Student: The target is cell division protein SepF from Gloeothece.

Target sequence: MRATQSELSVFYLSHLEEVTEVIDILRERQTVIVNLEQLNLAKTQRVIDWISGCTQAIDGQIIWLGERSFMFAPCTVKVIADESKRSYISPRVKVS

Starting antibody Fv: VH: QVQLVQSGAEVKKPGASVKVSCKASGYTFTRYIMHWVRQAPGQGLEWMGETLPNLDLTTYNEKFKGKATMTRDTSTSTAYMELSSLRSEDTAVYYCTIRSYLYGDVHYWGQGTLVTVSS VL: DIVMTQTPLSLSVTPGQPASISCRSSQSLDDSDDDNSLEWYLQKPGQSPKLLIYKVSNLQSGVPDRFSGSGSGTDFTLKISRVEAEDVGVYYCFQSINSVNTFGQGTKLEIK

Every structure and binding outcome here is computed, not measured.

Numbering each chain sequentially, with H: and L: for the antibody's chains and no prefix for the target, what do H:L52R, H:L55Q and L:D34E do?

Tutor: They rank far worse than the start. H:L52 originally rests against L41 and Q45, and H:L55 against W64, while L:D34 has no stable contact. The variant cannot be placed reliably, perhaps because polar side chains suit that hydrophobic patch poorly.

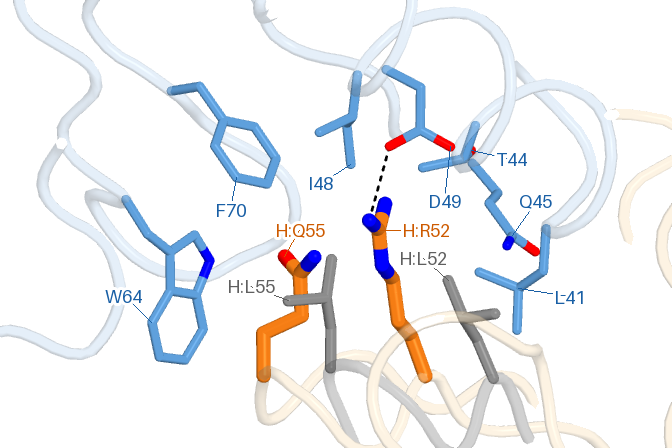
H:L52R and H:L55Q near L41, Q45 and W64, with old side chains gray, new ones orange and target residues blue. Here and below, any dashes link polar atoms that lie close in one sampled model; the text counts only contacts that most of the models share.

Student: What about H:E50K, H:L55F and H:L57I?

Tutor: Binding is far less likely, by the model, and the pose is uncertain. In the start, H:E50 hydrogen-bonds to the L41 backbone and both leucines touch W64. Lysine cannot accept that bond, though this step isolates no edit.

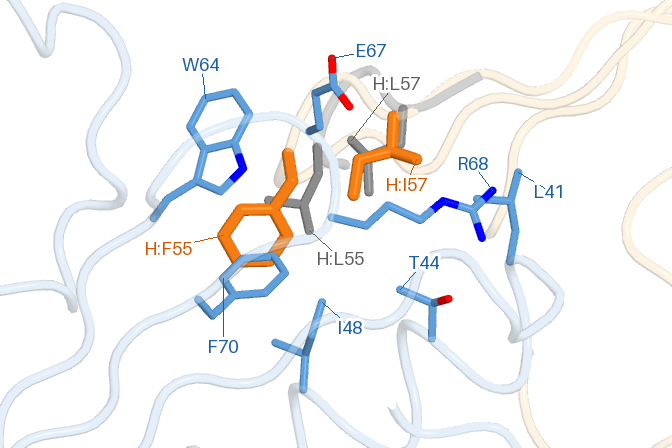
H:L55F and H:L57I beside W64, R68 and F70.

Student: And H:L55E, H:L57Y and L:S99L?

Tutor: These rank far worse, with no dependable pose. Charge and bulk replace the leucines on W64, and a larger residue replaces the serine skimming E37 through N40. Any of them could be responsible.

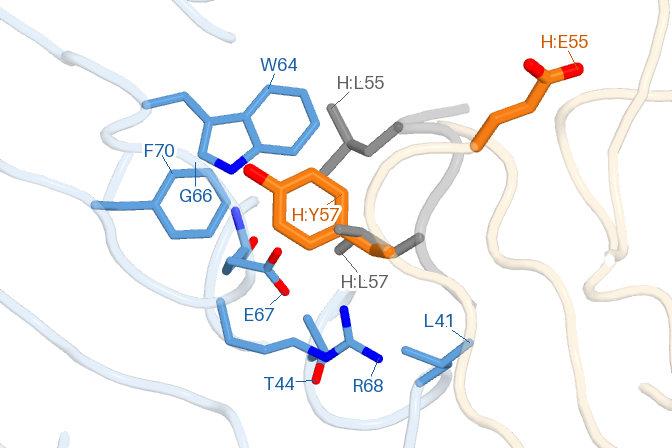
H:L55E and H:L57Y near W64 and R68, overlaid on the earlier pose.

Student: How does H:E50M fare alone?

Tutor: It ranks far worse, so the start remains the best design so far. No clear pose emerges. Methionine is similar in size to glutamate but lacks its carboxylate, suggesting that the bond to the L41 backbone matters.

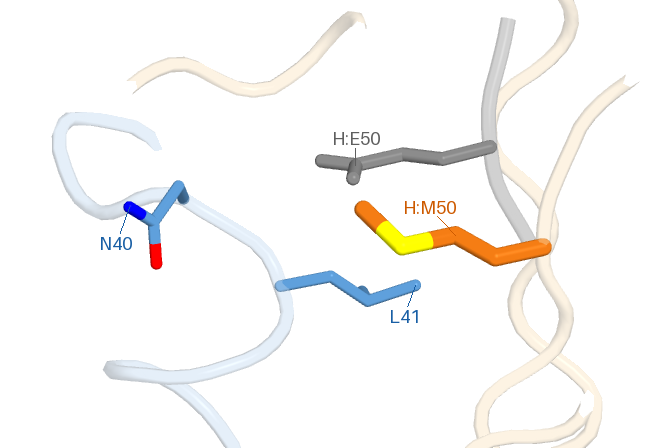
H:E50M beside N40 and L41.

Student: What does L:S99A do?

Tutor: It ranks better and is kept. Serine only grazes E37 through N40, whereas alanine sits against Q38 and forms a backbone-to-backbone hydrogen bond with it. Dropping the hydroxyl may let the loop settle closer. The L:I97 backbone also gains a bond to K43, while L:D33 leaves H15.

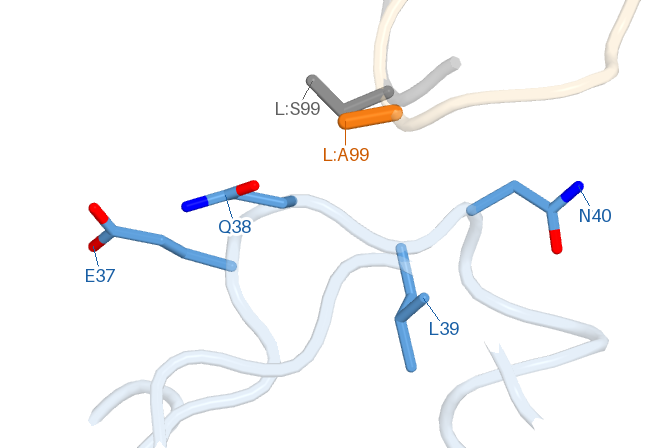
L:S99A beside E37, Q38, L39 and N40.

Student: And H:L55F by itself?

Tutor: The model finds it less likely to bind than the best design so far. Leucine brushes Q45, I48 and W64, while phenylalanine lies firmly against I48, W64 and F70. These added contacts don't explain the decline.

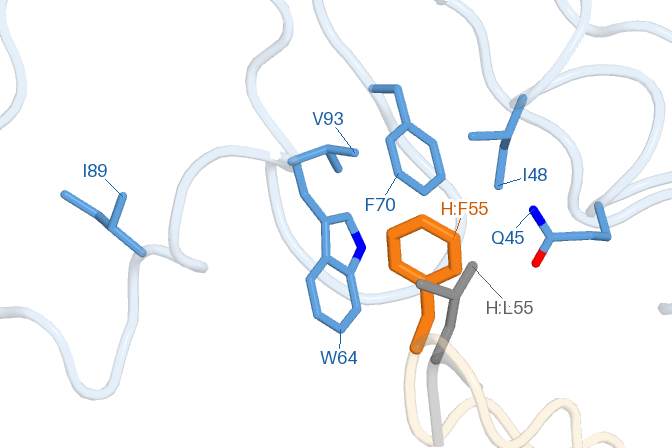
H:L55F near I48, W64 and F70.

Student: What happens with H:E50F?

Tutor: It ranks far worse, without a reliable pose. The ring cannot reproduce glutamate's hydrogen bond to L41, and hydrophobic bulk appears to be no substitute.

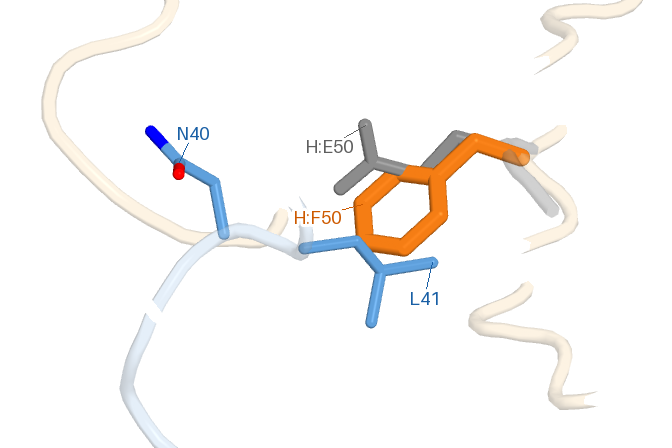
H:E50F near N40 and L41, overlaid on the earlier pose.

Student: How about H:N54G, L:I97F and L:A99V?

Tutor: Together they rank worse. Glycine loses the H:N54 hydrogen bond to Q45, and the backbone bond at L:97 shifts from K43 to N40. Valine still touches Q38 but loses the backbone bond, and H:E50 loses its bond to L41. The thinner polar network plausibly explains this, though no single edit can be blamed.

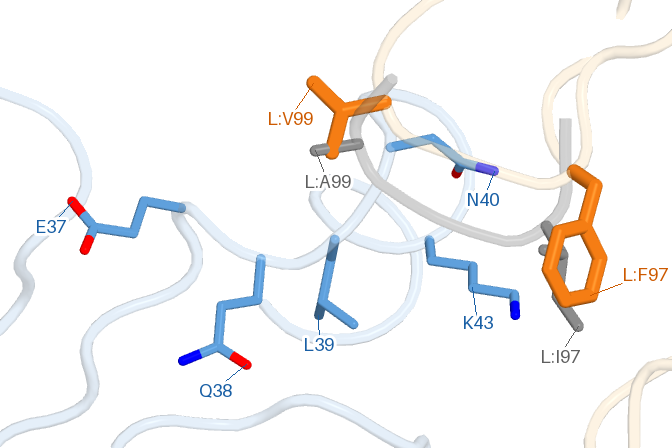
L:I97F and L:A99V near Q38, N40 and K43.

Student: What comes of H:Y103D, L:Q60A and L:A99S?

Tutor: Binding becomes less likely, by the model. Neither H:103 nor L:60 holds a target contact before or after. Restoring serine gives up the Q38 contacts, the likeliest cause given the earlier L:S99A step, even though H:L55 now reaches F70.

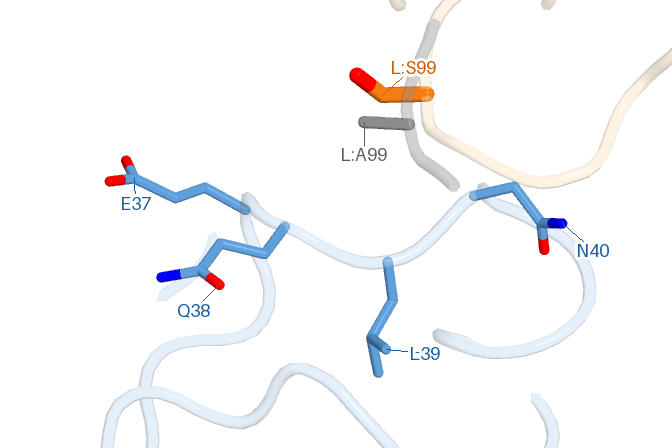
L:A99S beside Q38 and N40.

Student: And H:I33V, H:L57F and H:L102Q?

Tutor: This step ranks better, and all three carry forward. H:F57 keeps leucine's contacts with W64 and R68 and adds L41, T44 and F70, so the ring seems to fill a largely hydrophobic hollow. H:V33 retains L41 and A42, H:102 has no steady partner either way, and L:D33 regains H15. The ring is a plausible contributor, but it is not tested alone.

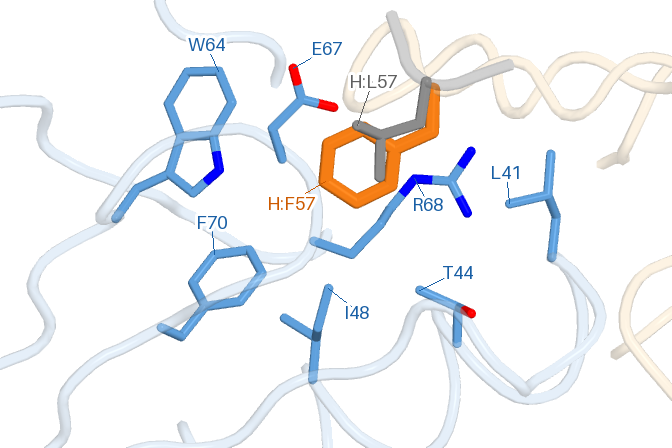
H:L57F among L41, T44, W64, R68 and F70.

Student: What does L:I97Y change?

Tutor: The model rates it more likely to bind, making it the best design so far. The backbone bond to K43 stays, and tyrosine both leans on H15 and hydrogen-bonds to it, as a ring bearing a hydroxyl can. That apparently outweighs L:D33 losing its packing with H15 and K43 and its bond to the L16 backbone.

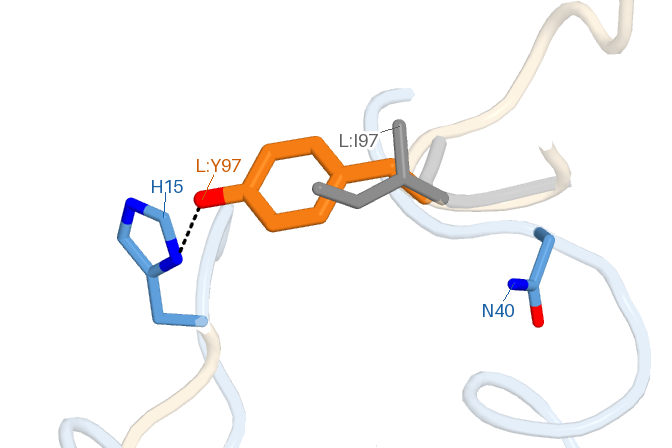
L:I97Y near H15 and N40.

Student: How do H:E50Y, H:F57Y and H:T58W fare?

Tutor: They rank far worse, and the placement is uncertain. They alter the glutamate bonded to L41, the ring against W64 and F70, and a residue whose backbone bonds to R68. Judging from earlier steps, losing the glutamate could suffice.

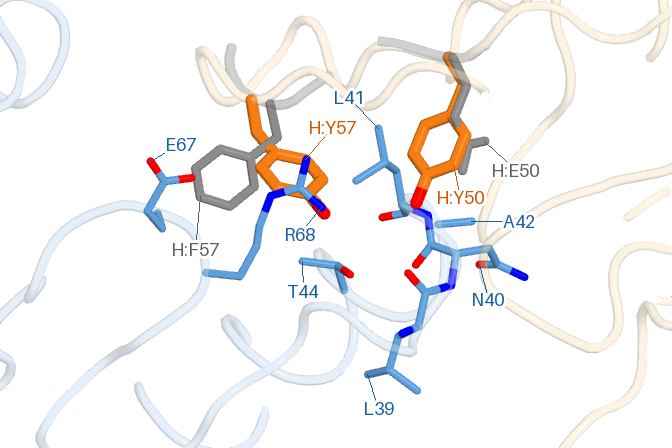
H:E50Y and H:F57Y near L41, T44 and R68, overlaid on the earlier pose.

Student: What about H:R31D, H:T58V and L:N101S?

Tutor: They rank better and are all kept. H:V58 preserves the bond to R68, which uses the backbone and needs no hydroxyl. H:31 has no lasting contact either way, and L:101 gives up a faint touch on N40. Elsewhere, H:Y101 gains Q45 and H:Q102 loses a contact with R46. These shifts don't clearly explain the gain.

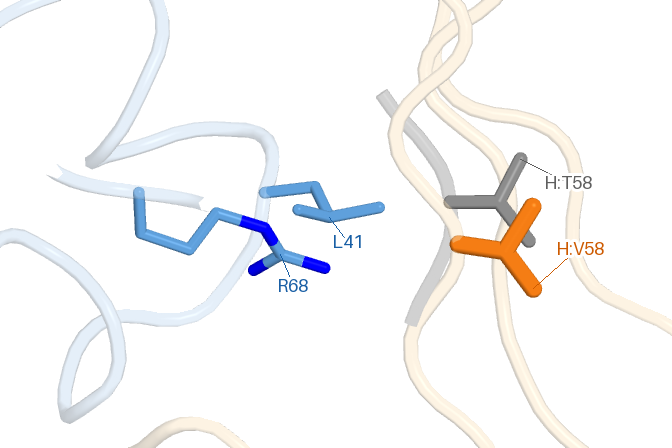
H:T58V near L41 and R68.

Student: And H:E50F on this background?

Tutor: It is far less likely to bind, by the model, and again has no trustworthy pose. The accumulated edits seem unable to compensate for glutamate's bond to L41.

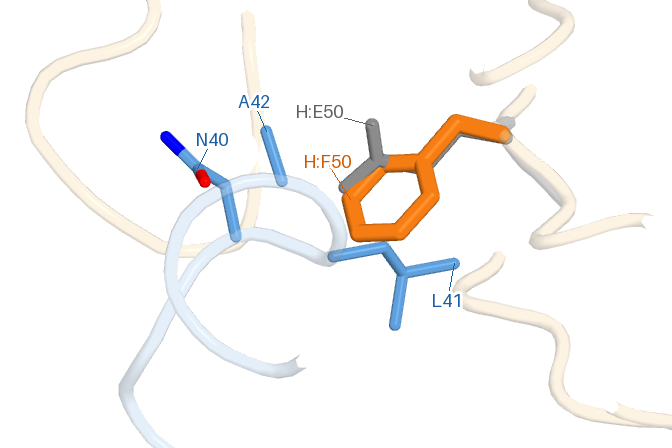
H:E50F near N40, L41 and A42, overlaid on the earlier pose.

Student: What do H:H107N, L:S32P and L:D33L do?

Tutor: The ranking is about level, so they are not kept. Proline trades serine's hydrogen bond to E17 for packing, and leucine touches E17 as well as L16. H:107 has no stable contact. The R46 salt bridge passes from L:D35 to L:D34, which also meets L16, and L:Y97 picks up its H15 hydrogen bond, absent from the best design so far. Gains and losses may cancel.

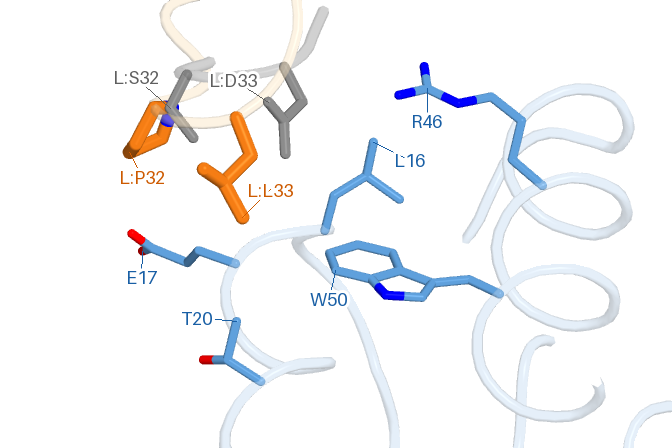
L:S32P and L:D33L near L16, E17 and R46.

Student: Suppose L:S32P and L:D33L come with H:D56G?

Tutor: That ranks about the same, and the best design so far stands. Proline again rests on E17, leucine reaches L16, E17 and W50, and H:56 has no steady partner. This light-chain loop seems to tolerate swapping polar contacts for nonpolar ones without profiting.

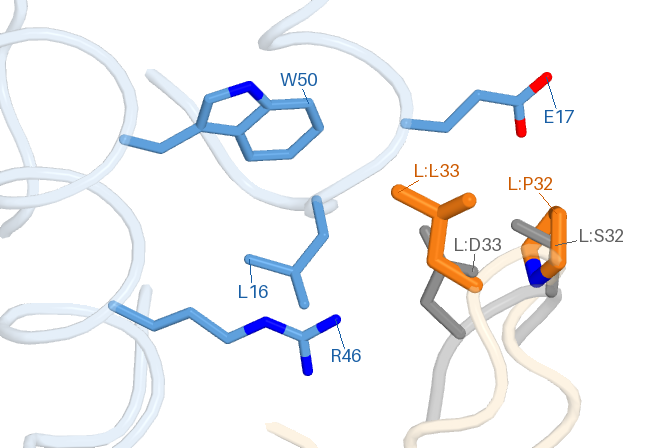
L:S32P and L:D33L near L16, E17 and W50.

Student: And H:L55A, L:S32K and L:A99L?

Tutor: They rank far worse. Lysine loses the hydrogen bond to E17, hardly reaching it despite their opposite charges. L:L99 touches Q38 without the backbone bond, as valine does, suggesting it is too bulky. H:A55 settles on P91 and H:F57 adds E67, but that evidently falls short. The edits' separate effects are unresolved.

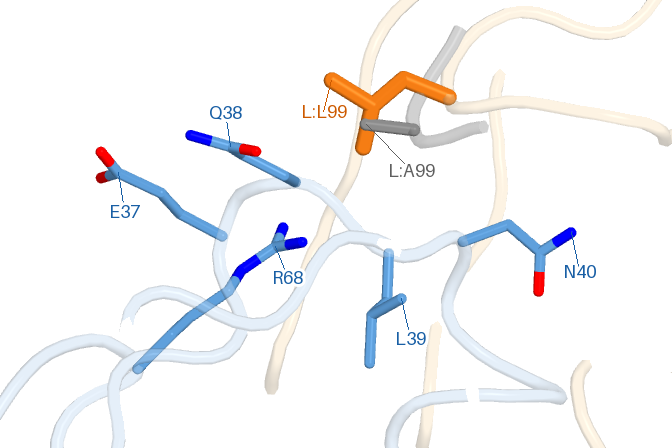
L:A99L near Q38, N40 and R68.

Student: Which design is best overall?

Tutor: The one carrying H:R31D, H:I33V, H:L57F, H:T58V, H:L102Q, L:I97Y, L:S99A and L:N101S. It ranks far better than the start, with a confidently predicted interface.

Its sequence: VH: QVQLVQSGAEVKKPGASVKVSCKASGYTFTDYVMHWVRQAPGQGLEWMGETLPNLDFVTYNEKFKGKATMTRDTSTSTAYMELSSLRSEDTAVYYCTIRSYQYGDVHYWGQGTLVTVSS VL: DIVMTQTPLSLSVTPGQPASISCRSSQSLDDSDDDNSLEWYLQKPGQSPKLLIYKVSNLQSGVPDRFSGSGSGTDFTLKISRVEAEDVGVYYCFQSYNAVSTFGQGTKLEIK

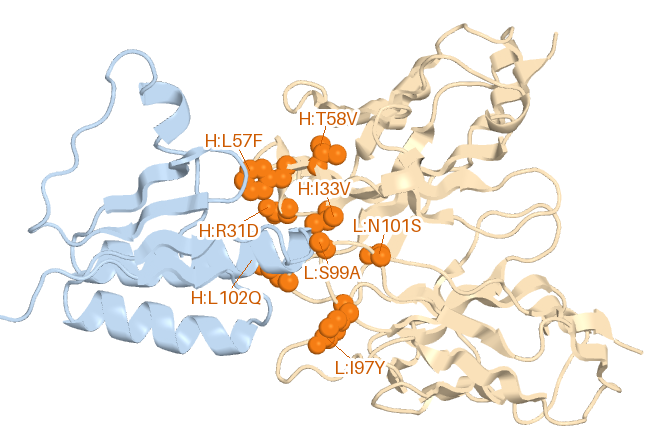
The final complex, with the target pale blue, the binder pale orange and side chains that differ from the start as orange spheres.

Student: So what does this target want from a binder?

Tutor: The predictions favor glutamate at H:50, bonded to the L41 backbone, with hydrophobic residues around L41: H:V33, H:L52 and H:F57, whose ring also reaches W64 and F70. They favor alanine at L:99, allowing a backbone bond to Q38, and tyrosine at L:97 against H15. Single edits support the choices at H:50, L:97 and L:99, while H:F57 appears only with other edits.

The favored design also holds Q45 through H:N54, R68 through H:T59 and the H:V58 backbone, and N40 through the L:S96 backbone. The acidic L:D31 and L:D35 pair with K43 and R46.

The predictions argue against replacing H:E50, putting phenylalanine at H:55 or, less certainly, going larger than alanine at L:99. Extra packing alone does not ensure a better ranking, so preserve the backbone hydrogen bonds first.